Researcher: The target is a DNA-binding MarR family transcriptional regulator from Actinomycetes, and the binder is an antibody Fv, numbered sequentially along each chain.

Target: MVARGPDPTTERGDPSGARVLTEVVTRLRRALRTSIRSDDRWESLPMARVEVLLALREHQSVRVGELATLLQLAANTMSGLVQALVETGLVTRRSDPTDRRVALVGLTGAGRTQLADWERAHQQRIGDALGRLPAAEQATIREALPALDRLVEHLANPDTEVDG

Starting design: VH: QVQLQQSGAELARPGASVKLSCKASGYDFTDNDINWVKQRTGQGLEWIGEIETENDKTYYNEKFKGKATLTADKSSSTAYMQLSSLTSEDSAVYFCTRDDPLGFFFDDSFAYWGQGTLVTVSA VL: QAVVTQESALTTSPGETVTLTCRSSTGAVAAFYEVNWVQEKPDHLFTGLIGGFLQRLPGVPARFSGSLIGDKAALTITGAQTEDEAIYFCALDSNKSAVFGGGTKLTVL

How does it sit?

Modeller: Every structure and outcome here is computed, and no affinity is measured. VH faces an arginine-rich target helix, with VH Asp33, Glu50, Glu52, Glu54 and Asp107 forming salt bridges among target Arg27, Arg29, Arg33 and Arg37. In CDR-H3, VH Phe105 rests against target Ile36, Leu54 and Trp118. VL Glu34 lies along target Pro46 to Ala48, and VL Lys96 pairs with target Asp40.

Researcher: What does VL Phe53→Leu do in CDR-L2?

Modeller: Predicted affinity is about the same. The ring touches target Ala48, Glu51 and Leu73, whereas leucine reaches only Ala48. New contacts elsewhere may compensate. The starting design remains the current lead.

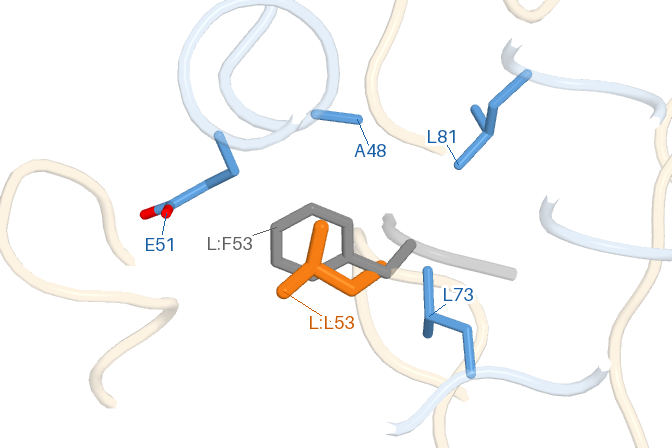
VL Phe53→Leu near target Ala48, Glu51 and Leu73, with the old side chain gray, the new one orange and target residues blue. Dashes in these pictures mark polar contacts in a single prediction; the description keeps to bonds found in a majority of the models.

Researcher: And VH Leu102→Phe with VH Phe104→Leu, in CDR-H3?

Modeller: This variant is predicted to bind better and becomes the current lead. VH Leu102 has no consistent partner, but phenylalanine there reaches target Leu73. VH Leu104 gives up the old ring's contacts with target Arg29 and Leu32 while keeping backbone hydrogen bonds to Arg29 and Glu51. The new hydrophobic contact may help, though neither mutation can be credited alone.

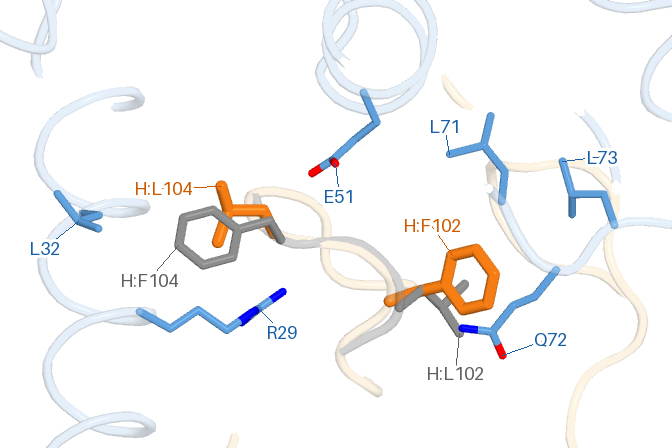
VH Leu102→Phe and Phe104→Leu with target Arg29, Leu32, Glu51 and Leu73.

Researcher: What about VH Glu50→Ala and VH Glu54→Tyr, in CDR-H2?

Modeller: Together they are expected to reduce affinity, so neither is kept. The glutamates lose their salt bridges to target Arg37 and Arg27, respectively. Alanine finds no lasting contact, while tyrosine hydrogen-bonds to target Thr34 and the backbone of Arg30 and Ala31. Those bonds probably cannot replace charge pairing on so positive a surface.

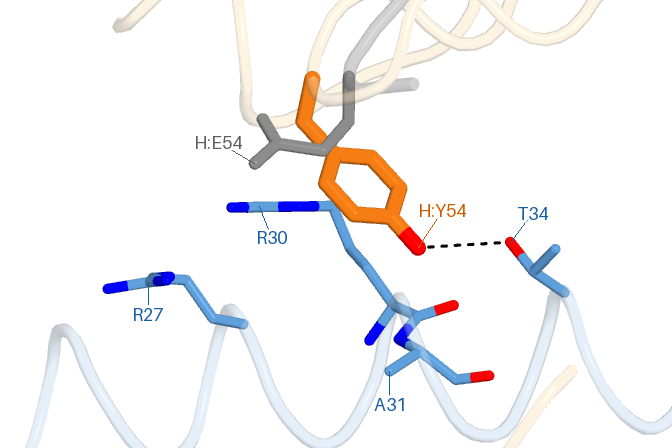
VH Glu54→Tyr beside target Arg27, Arg30, Ala31 and Thr34.

Researcher: How does VL Phe32→Tyr fare, in CDR-L1?

Modeller: It is predicted to bind about as well, and the current lead stands. Phenylalanine only grazes target loop residues Ser44 and Pro46, and tyrosine just brushes Pro46. The added hydroxyl seems to have little to engage.

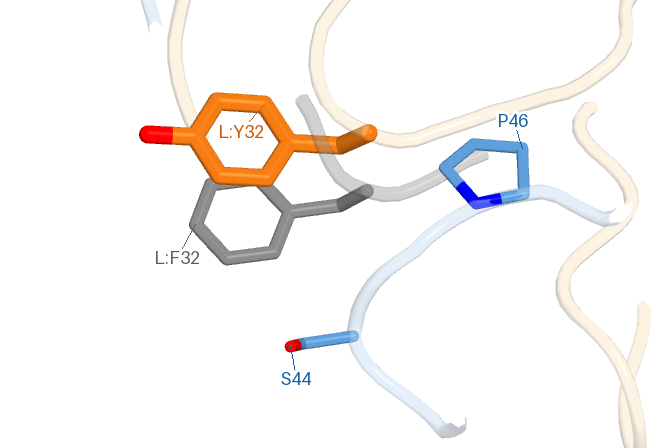
VL Phe32→Tyr near target Ser44 and Pro46.

Researcher: What happens with VH Tyr59→Arg, in CDR-H2?

Modeller: Expected affinity hardly moves, so tyrosine stays. Both side chains lie against target Arg37. Arginine brings a like charge close to it, and VL Asn95 loses its hydrogen bonds to that residue. The contacts don't explain why this is tolerated.

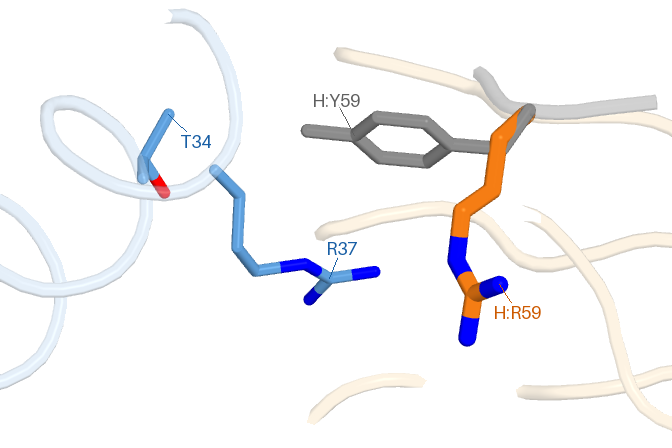
VH Tyr59→Arg next to target Thr34 and Arg37.

Researcher: And VH Glu52→Thr in CDR-H2 with VH Asp107→Gly in CDR-H3?

Modeller: The pair is predicted to destabilize the complex greatly and is dropped. VH Glu52 forms salt bridges with target Arg33 and Arg37 and a hydrogen bond with Thr34, while VH Asp107 pairs with target Arg29 and Arg33. Threonine and glycine scarcely reach the helix. Losing both reach and charge is a plausible cause, but the share of each mutation is unknown.

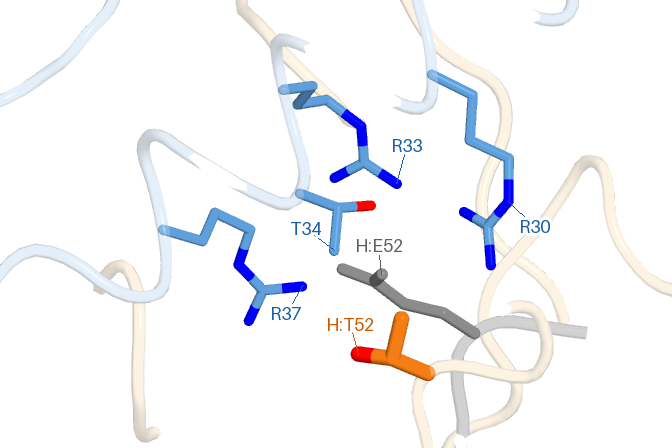
VH Glu52→Thr with target Arg30, Arg33, Thr34 and Arg37.

Researcher: What does VH Asp107→Asn do?

Modeller: It is expected to enhance affinity, and this variant becomes the current lead. The salt bridges to target Arg29 and Arg33 give way to a hydrogen bond with Arg29, while the side chain still leans on Arg33. Nearby, VH Asp31 and Glu54 gain salt bridges to target Arg30 as VH Asp33 loses its own. A neutral amide may preserve the fit at a lower cost of shedding water.

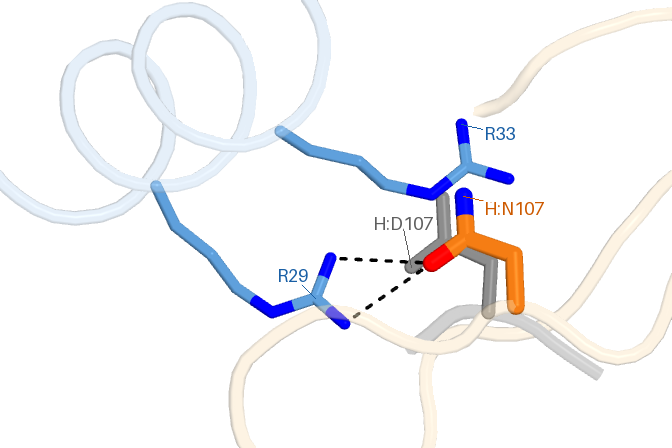
VH Asp107→Asn beside target Arg29 and Arg33.

Researcher: What about its neighbour, VH Phe106→Ser?

Modeller: Predicted binding is essentially unchanged, and the mutation is not kept. The backbone hydrogen bond to target Arg29 persists, and serine adds a bond to the backbone of target Ala48. The ring appears dispensable in the current lead.

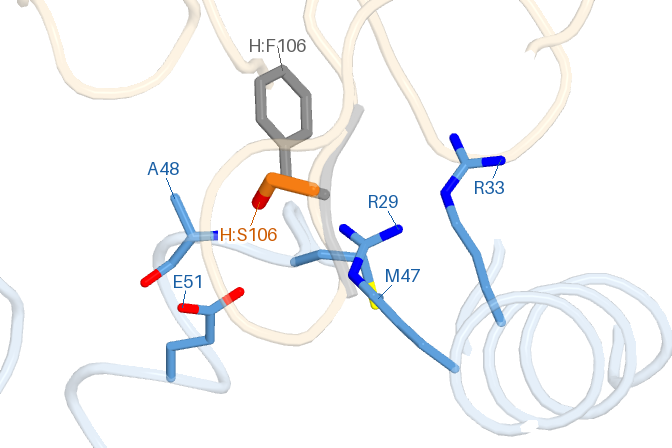
VH Phe106→Ser among target Arg29, Met47, Ala48 and Glu51.

Researcher: How does VL Leu54→Glu fare, in CDR-L2?

Modeller: This is expected to be a weaker binder, so leucine stays. In the current lead it touches target Leu81. Glutamate instead hydrogen-bonds to target Thr77 and the backbone of Ala74, and the antibody settles differently. VH Phe102 loses target Leu73, and VH Leu104 loses its bond to target Arg29. The new polar contacts may come at the expense of the CDR-H3 fit.

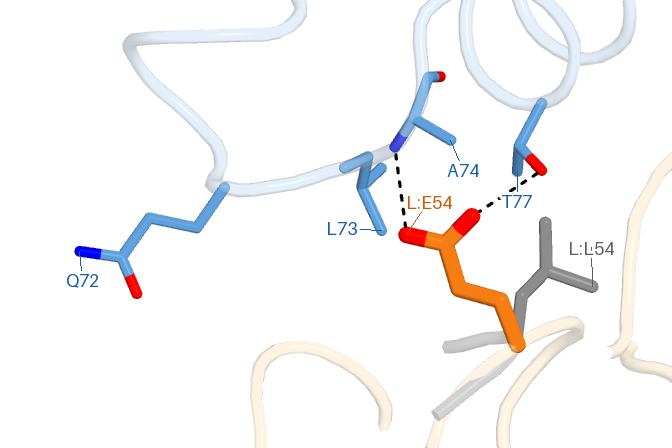
VL Leu54→Glu near target Leu73, Ala74 and Thr77, with the old binder overlaid on the new pose.

Researcher: And VL Asn95→Asp, in CDR-L3?

Modeller: The variant is predicted to bind far worse and is set aside. Asparagine sits against target Arg37 and Glu43, with a backbone hydrogen bond to Arg37. With aspartate, the binder's placement is too uncertain to describe new contacts. Repulsion from Glu43 is one possible explanation.

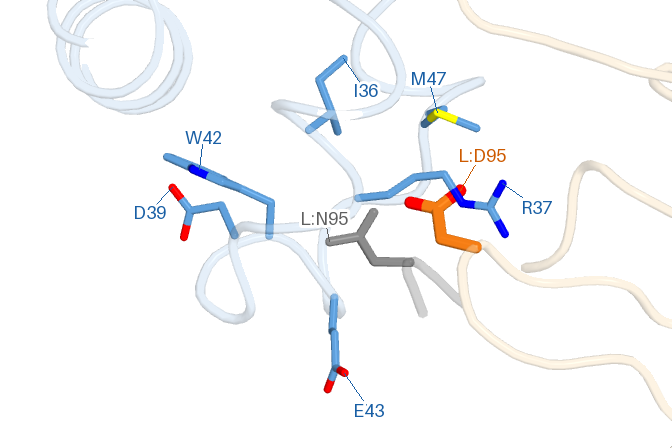
VL Asn95→Asp with target Arg37, Asp39, Trp42 and Glu43.

Researcher: What happens with VH Glu52→Phe?

Modeller: It is predicted to destabilize the complex, so glutamate is retained. The ring lies against target Arg37 but cannot reproduce the salt bridge to it or the hydrogen bond to target Thr34. VH Glu54 also loses its pairing with target Arg27. Together with the threonine variant, this suggests the position suits a long, acidic side chain.

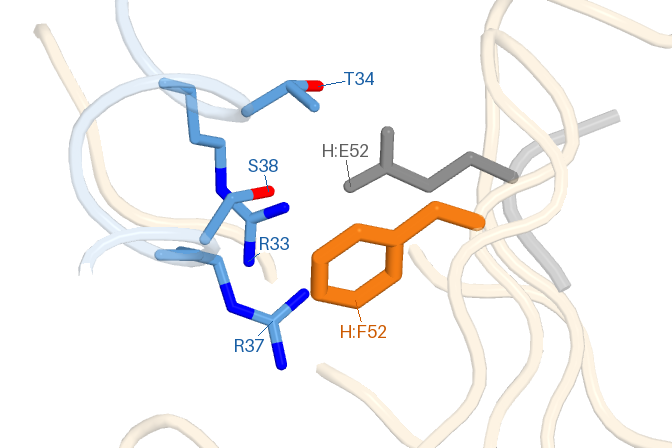
VH Glu52→Phe beside target Arg33, Thr34 and Arg37.

Researcher: What about VH Phe106→Tyr?

Modeller: Expected affinity stays level, as does the choice of current lead. Tyrosine keeps the backbone bond to target Arg29, adds one to Glu51 and touches Met47. These additions bring no clear predicted benefit.

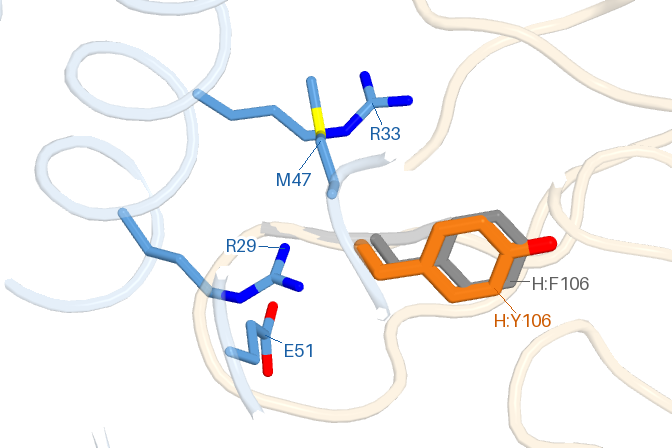
VH Phe106→Tyr near target Arg29, Met47 and Glu51.

Researcher: And VH Gly103→Phe, in CDR-H3?

Modeller: That is expected to reduce affinity sharply, so glycine stays. Its backbone hydrogen-bonds to target Arg29, whereas phenylalanine loses that bond and only skims Arg29 and Leu71. VH Leu104 and Phe105 also lose their backbone bonds to target Glu51. Glycine's small size or flexibility probably allows the loop shape those bonds require.

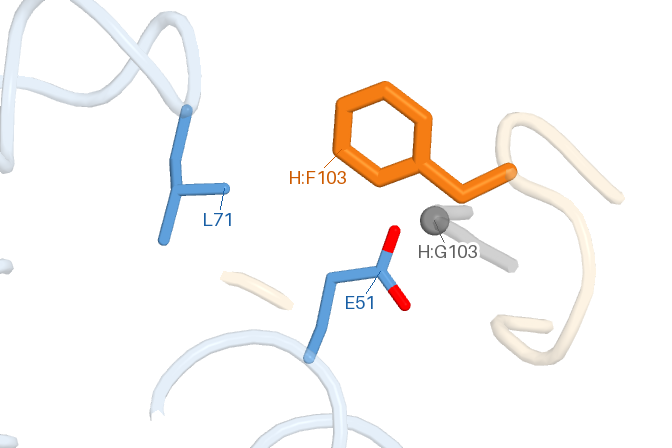
VH Gly103→Phe with target Glu51 and Leu71.

Researcher: What does VH Phe106→Val do?

Modeller: It is predicted to stabilize the complex and becomes the current lead. Valine keeps the backbone bond to target Arg29, adds one to Glu51 and nestles against Met47 and Ala48. VH Phe105 also gains contact with target Glu51. Tyrosine reaches Met47 and Glu51 without a predicted gain, and serine's bond to Ala48 brings none either, so the advantage may lie in valine's compact, nonpolar fit.

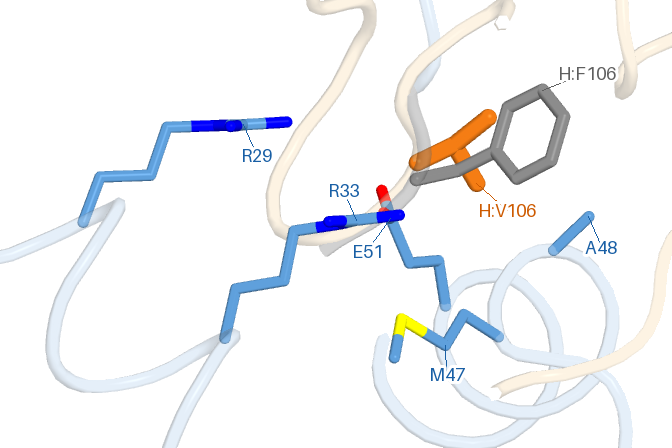
VH Phe106→Val among target Arg29, Met47, Ala48 and Glu51.

Researcher: Which design is best overall?

Modeller: The one carrying VH Leu102→Phe, Phe104→Leu, Phe106→Val and Asp107→Asn, all in CDR-H3. It is expected to be a much stronger binder than the starting design, and its interface is modelled with confidence.

Final design: VH: QVQLQQSGAELARPGASVKLSCKASGYDFTDNDINWVKQRTGQGLEWIGEIETENDKTYYNEKFKGKATLTADKSSSTAYMQLSSLTSEDSAVYFCTRDDPFGLFVNDSFAYWGQGTLVTVSA VL: QAVVTQESALTTSPGETVTLTCRSSTGAVAAFYEVNWVQEKPDHLFTGLIGGFLQRLPGVPARFSGSLIGDKAALTITGAQTEDEAIYFCALDSNKSAVFGGGTKLTVL

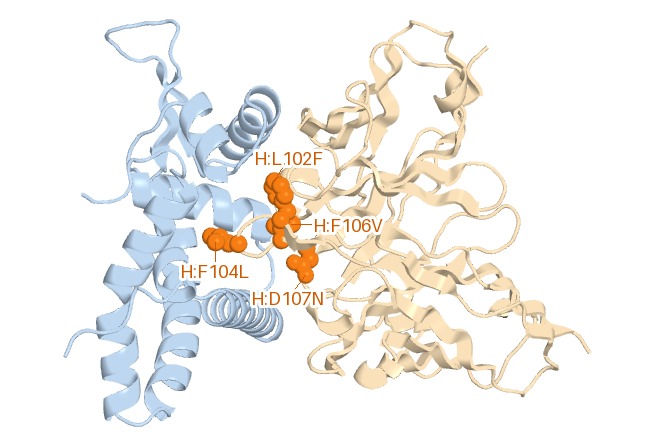
The final complex, with the target pale blue, the binder pale orange and side chains that differ from the start as orange spheres.

Researcher: So what does this target want from a binder?

Modeller: The predictions favor acidic side chains facing target Arg27, Arg30 and Arg37, with the clearest support for VH Glu52. VH Glu50 and Glu54 are supported only as a pair. Beside target Arg29 and Arg33, neutral VH Asn107 is preferred to aspartate.

They also favor a CDR-H3 backbone that hydrogen-bonds to target Arg29 and Glu51, with glycine at VH 103 and compact valine at VH 106 against target Met47 and Ala48. The Phe102 and Leu104 pair in VH is favored, bringing a ring to target Leu73. VH Phe105 against target Ile36 and Trp118, VL Glu34 along target Pro46 to Ala48, and VL Lys96 at target Asp40 persist, though none is tested by mutation.

The changes to avoid, on these predictions, are bulk at VH 103, stripping the CDR-H2 acids, and negative charge at VL 54 or VL 95, where leucine and asparagine are preferred.